Fitting a minibinder to a bacterial RimI-like acetylase

The site on this target, a bacterial ribosomal protein S18 acetylase RimI-like enzyme, mixed leucines and phenylalanines with charged side chains and exposed loop backbone. A binder had to cover the nonpolar patches without burying polar groups that had no partner. All structures and effects on binding described here were computed by modelling, and none was measured.

Target sequence: MSSSATNFRIEPLGDHDRSGFACEAAPLERYLKEQAGQEGRKGVAATFLLLTDDDLIAGFYTLSSTNIRTDDLSAELVKKLKLPRYQHLPATLLGRLARDTSFRGQGIGELLLLDALKRAHRHSKEIASIAVIVDAKDQRAVRFYKDFGFEEFADSKDRLFIRMDTIGKLGLPLQGDAR

Starting binder: NRDEFERNYRRARRLLIKYLRKAESSDIGSEEFQYYFSRYLKYLKRVLKLLRDKDGGGDDDDDDDDDDDYDAFQ

This is the structural model for those sequences.
């Protein structure tokens, strides 16, 4: 018997109608409408959509592979985690996170972020990744990510990360666990 | 002290998951969703604080007794 039911779903970009999506950041709107499909086919970034029951796109995020330069981590953190002497360590980039203007004030950004973290953590068990990385474009975004446990890199105020072990300790359930 | 952390962590995490699932079962934009989602965010922040305090030997003043699991939509 199904353990849960939801009134929205998050799924990978496929043949969805993206024409109605509108967000305040014009580059993100254009990305979803014009670039996300081909970037997915080329393996550059994977796009995930939050869909309502009426198939409206309330928002999206993207994930891709990246790396962390070990020199960008504080010396204290590198020692504490006993990280290897590699110059680069594997990580996951949450490269884009956007909400449709019609869904303002409804927690959409938070839902998308949490799904991205769950998905990245799940996949890190098969393709190694030590953290999820974001590039925050302003101080509001920095505060948003820090509220969710993200930390600053040693030499950057606009790039943040959350360790995979922190994500794992949240224990967030997968949406749609009815399958 | 370690037993206290584990009890607080498990309780906060149970409530986090409870309210996430209730929000997921509500219509986005409804008052029901906003209620459950705000509760979810409260417990998310509590779990993160507990995890941070365990790593740093933090101050553990947070009290959740006003949170007795009453659900306005039961």

The 74-residue binder had two helices and an acidic tail. Its second helix laid Phe33, Phe37, Tyr40, Leu41, Leu44 and Leu48 along a surface that included the target's Leu111, Leu114, Phe148 and Leu170. Each design was built on and compared with the template, meaning the best design so far.

Changing Leu20 to Gly in the first helix was predicted to strengthen binding. The leucine had only grazed target Pro173, and the glycine lay lightly against target Gly171 and Pro173. The larger differences came elsewhere as the binder shifted. Its Glu24 and Tyr40 settled on that proline and its Ile28 formed a backbone hydrogen bond with target Phe8, although Phe37 left target Gly107. Removing the side chain may have allowed a closer seating against the target's loop. This design became the template.

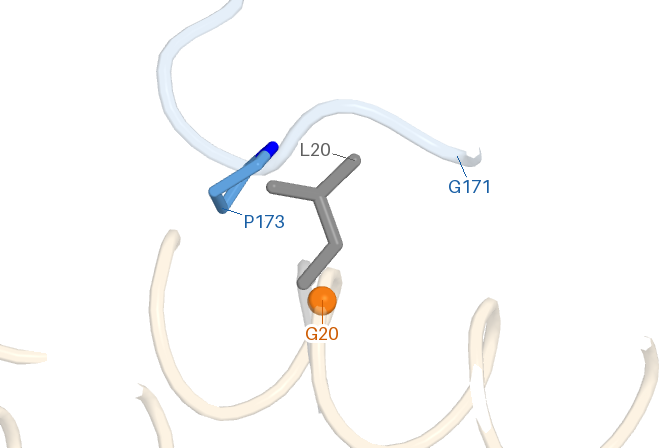
Leu20 to Gly near target Gly171 and Pro173, with the old binder overlaid on the new pose, the old side chain gray, the new residue orange and target residues blue. Each close-up shows one of several predicted models, with close polar atoms joined by dashes; the text follows the consensus of the predictions, so the two can differ.

With Arg13 to Ala and Leu48 to Ala, the modelled interface deteriorated. In the first helix, Arg13 had brushed target Lys169, whereas alanine made no lasting contact. In the second, Leu48 had covered target Phe148, Gly149 and Leu170, and alanine reached only Phe148. Binder Lys45 came to rest on target Asp147. Either truncation could have been responsible, and neither was kept.

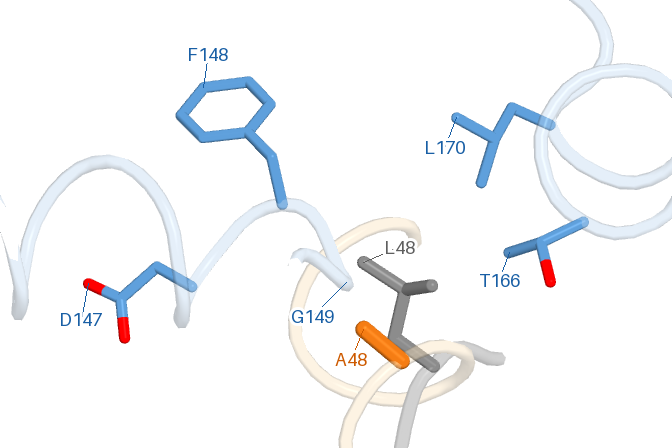
Leu48 to Ala beside target Phe148, Gly149 and Leu170.

A design combining Ile17 to Leu, Tyr40 to His, Asp55 to Glu and Asp61 to Pro was more likely to bind, by the model. Where Ile17 had skimmed target Gly171, leucine packed against target Leu172. His40 gave up the tyrosine's broad packing and its hydrogen bond to the backbone of target Leu170, retaining only faint contact. Asp55 had formed a salt bridge with target Lys80, while the longer glutamate leaned on that lysine and paired with target Arg163. Position 61, in the tail, had no steady partner either way.

As the pose moved, binder Tyr9 and Arg13 gained hydrogen bonds to the backbone of target Lys169 and Leu170, though the bond to target Phe8 was lost. The first helix may have gained more than the second surrendered, but no single change could be credited. All four entered the template.

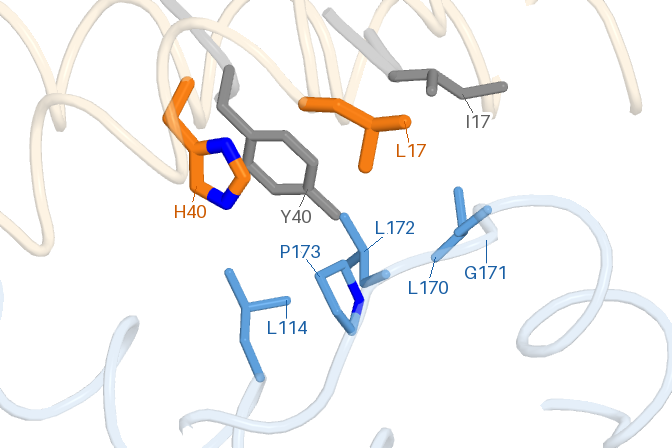
Tyr40 to His and Ile17 to Leu, with target Leu114 and Leu170 through Pro173.

The modelled interface improved with Leu16 to Ala and Phe33 to Trp. In the second helix, Phe33 had made only glancing contact with target Phe8 and Gln106, while the larger tryptophan rested on target Leu111. Position 16 exchanged target Leu172 for Gly171, and binder Arg13 and Leu17 also closed on that glycine, Leu17 through a backbone hydrogen bond. Glycine has no side chain to fill a gap, so a small residue opposite it plausibly helped the backbones meet. The new ring contact could equally have mattered, and both changes were carried forward.

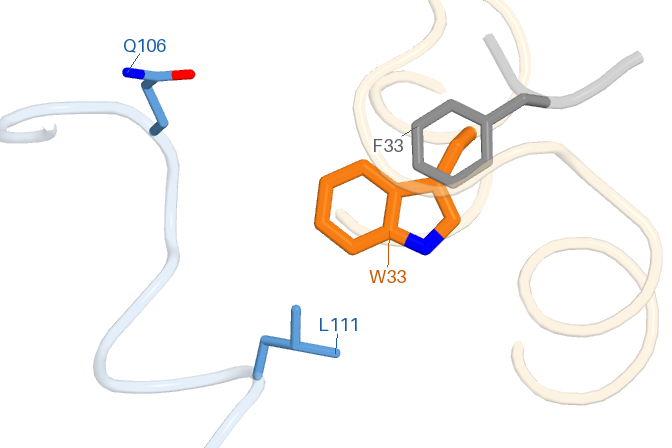
Phe33 to Trp near target Gln106 and Leu111, with the old binder overlaid on the new pose.

Gln74 to Asp, at the tip of the tail, left predicted binding about the same. The glutamine had hovered near target residues including Arg96, Leu97 and Lys137, and the aspartate had no steady contact. Such loose encounters apparently contributed little, and the template was retained.

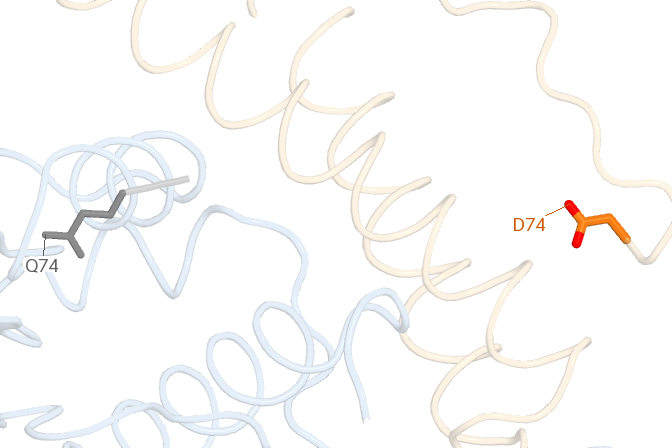
Gln74 to Asp, with the old binder overlaid on the new pose and no target residue close enough to draw.

Pairing Phe37 to Leu with Asp62 to Ser made the binder less likely to bind, by the model. The ring of Phe37 had spanned target Glu110, Leu111 and Leu114, but leucine packed only against target Gly107. Position 62 stayed clear of the target in both forms. The lost aromatic coverage was therefore the likelier cause, although it was not tested alone. Both changes were dropped.

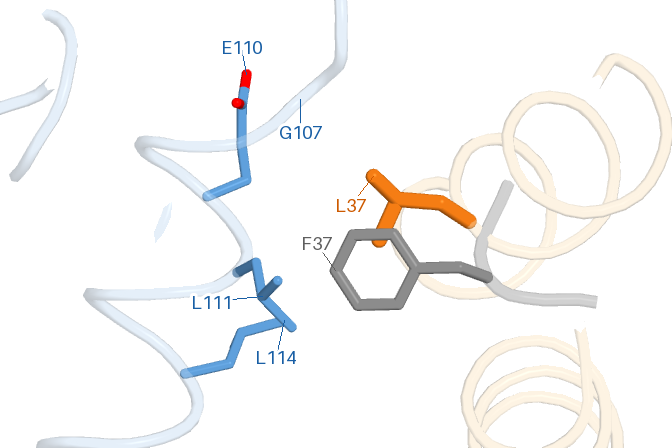
Phe37 to Leu among target Gly107, Glu110, Leu111 and Leu114.

Tyr9 to His made no appreciable difference to the modelled interface. Both side chains in this first-helix position hydrogen-bonded to the backbone of target Lys169, suggesting that either polar ring could serve. The template kept tyrosine.

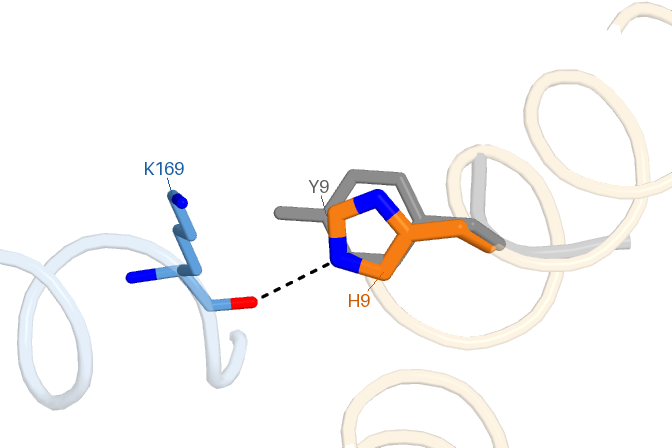
Tyr9 to His beside target Lys169.

Predicted binding held steady when Phe73 was changed to Leu. This tail residue still lay on target Leu97 and traded target Phe144 for Tyr145. One nonpolar contact seemed about as good as the other, and the change was not adopted.

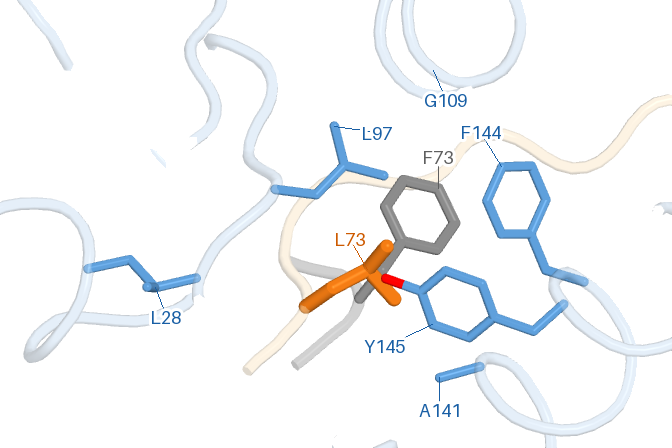
Phe73 to Leu near target Leu97, Phe144 and Tyr145.

Together, Arg13 to Lys, Glu31 to Gln, Leu44 to Ile and Leu48 to Phe were predicted to weaken binding greatly. Arg13 had hydrogen-bonded to the backbone of target Gly168 and Lys169 and lain against target Gly171. Lysine, which cannot spread hydrogen bonds as widely as a guanidinium group, merely brushed target Lys169, and binder Ala16 also lost its contact with the glycine. Ile44 kept target Leu172 but exchanged target Leu114 and Leu170 for Phe148. Phe48 added target Thr166 to the leucine's partners, and position 31 had no steady contact before or after. A loosened hold on the target's loop was a plausible explanation, though the effects could not be separated. The template stood.

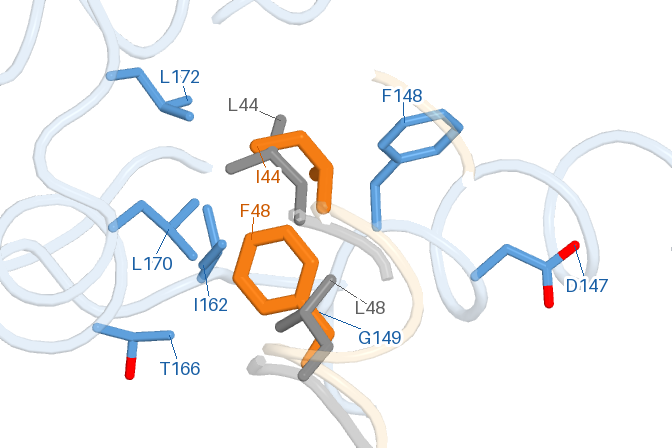
Leu48 to Phe and Leu44 to Ile, with target Phe148, Gly149, Thr166, Leu170 and Leu172.

The design with Gly20 to Ala and Gln74 to Asp was about as likely to bind as the template, by the model. The added methyl group packed against target Pro173, while binder Arg13 slipped off target Gly171 and the tail's tip again lost its faint contacts. Position 20 thus appeared to have room for a small side chain, but neither change was kept.

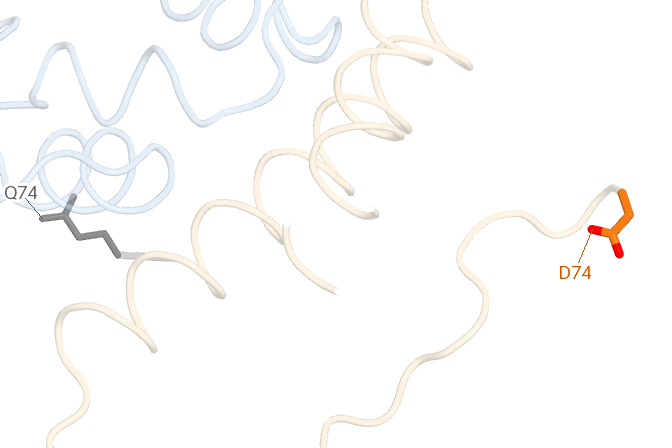
Gln74 to Asp, with the old binder overlaid on the new pose and no target residue within drawing range.

Tyr70 to Leu with Gln74 to Asp left the modelled interface essentially level. Tyr70 had only skirted target Arg99 and Arg104, and neither new tail residue found a lasting partner. There had probably been little to lose, and the template stayed as it was.

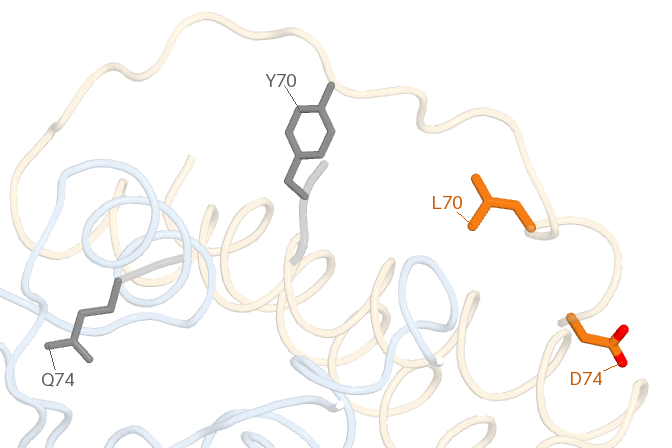
Tyr70 to Leu and Gln74 to Asp, with the old binder overlaid on the new pose and no target residue near enough to show.

His40 to Phe was predicted neither to strengthen nor to weaken binding. The histidine had rested on target Leu172, whereas phenylalanine lay on target Leu114 and Pro173. The shifted binder gained hydrogen bonds to target Gln106, but its Arg13, Ala16 and Leu17 lost interactions with target Gly171. Gains in one region may have offset losses in the other, and histidine remained.

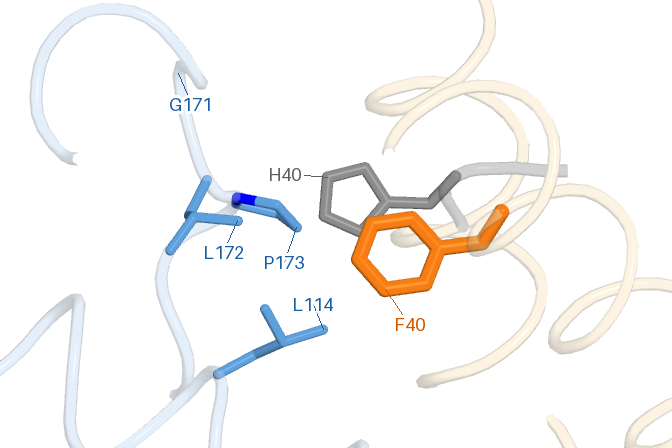
His40 to Phe with target Leu114, Gly171, Leu172 and Pro173.

Ile28 to Met with Leu48 to Ala was predicted to strengthen binding. In the loop between the helices, methionine kept the packing and backbone hydrogen bond that isoleucine by then made with target Phe8, and its longer, flexible chain also reached target Leu111. Ala48 again held only target Phe148. Meanwhile, binder Arg21, Leu44 and Lys45 gained contacts with target Pro173, Gly171 and Asp147, respectively. Neither change was isolated, but alanine at 48 was tolerated here, which cast more suspicion on Arg13 in the earlier double truncation. This design became the template.

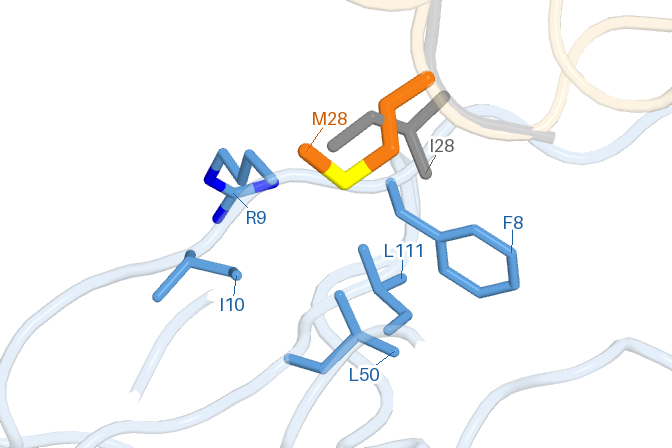
Ile28 to Met near target Phe8, Ile10 and Leu111.

Introducing Tyr70 to Phe and Gln74 to Asp had no clear effect on predicted binding. In this template, Tyr70 lay on target Arg140 and Phe144 and hydrogen-bonded to the arginine's backbone, while Gln74 grazed target Lys137. Both replacements lost steady contact, so even a well-placed tail residue seemed dispensable. Neither was adopted.

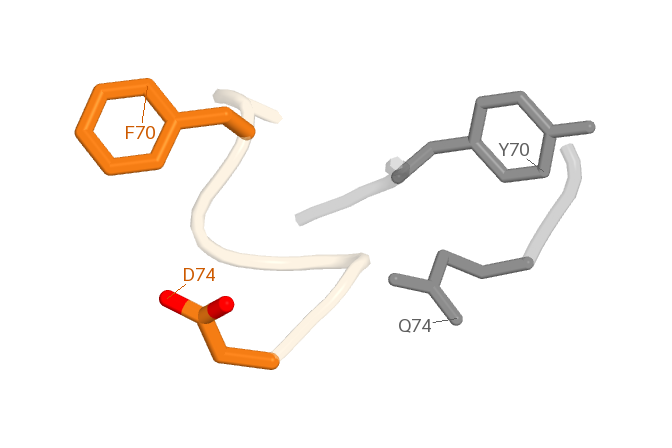
Tyr70 to Phe and Gln74 to Asp, with the old binder overlaid on the new pose and no target residue close enough to draw.

With Phe73 to Asp and Gln74 to Asp, the binder was no more or less likely to bind, by the model. Phe73 had packed against target Leu97 and Tyr145 and made a backbone hydrogen bond to target Lys137. Neither aspartate engaged the target, again suggesting that the tail carried little of the interface. The template was unchanged.

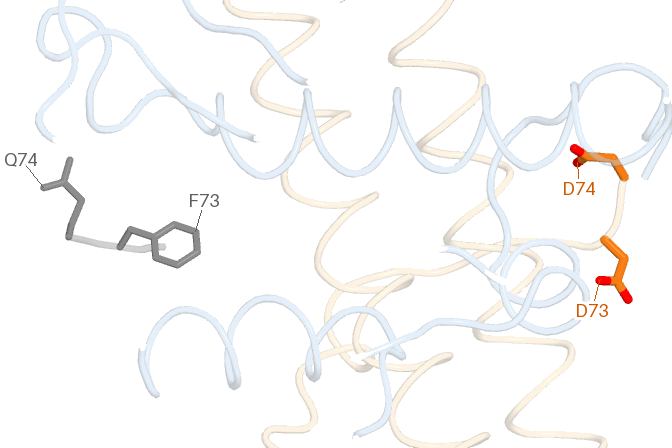
Phe73 to Asp and Gln74 to Asp, with the old binder overlaid on the new pose and no target residue in range.

Gln74 to Phe left the modelled interface about as good as before. In place of the glutamine's light touch on target Lys137, the ring packed against target Gly95, Val134 and Asp135. These added contacts brought no predicted benefit, perhaps because the tail was mobile, and the change was set aside.

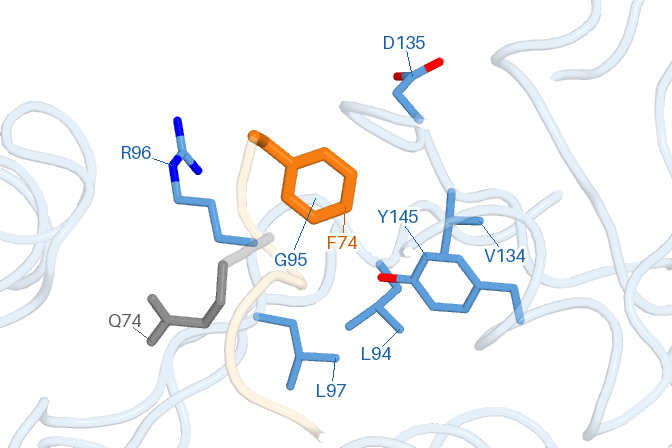
Gln74 to Phe with target Gly95, Leu97, Val134 and Asp135.

The best design overall was the template established by Ile28 to Met and Leu48 to Ala. It also carried Ala16, Leu17, Gly20, Trp33, His40, Glu55 and Pro61. By the model, it was far more likely to bind than the starting binder, and its interface was predicted with confidence.

Final binder: NRDEFERNYRRARRLALKYGRKAESSDMGSEEWQYYFSRHLKYLKRVAKLLRDKEGGGDDPDDDDDDDDYDAFQ

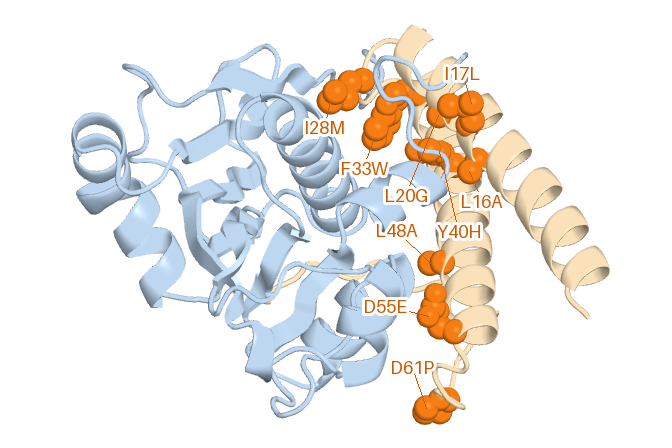
The whole final complex, with the target pale blue, the binder pale orange and side chains that differ from the start as orange spheres.

Taken together, the predictions favored a first helix held close to the target's Gly168 to Pro173 stretch. On the binder, that meant arginine at 13 and a polar ring at 9 to bond with the target's backbone, leucine at 17, and small residues at 16 and 20. They also favored nonpolar coverage of the target's Phe8, Leu111, Leu114, Phe148 and Leu170, supplied by the binder's Met28, Trp33, Phe37, Leu41 and Leu44. Position 40 accepted histidine or phenylalanine, and position 48 did not require bulk. The changes to avoid were replacing Arg13 and shrinking Phe37, with more doubt about isoleucine at 44 and phenylalanine at 48, although each was tested only alongside other changes. Contacts made or broken at the end of the tail scarcely altered predicted binding.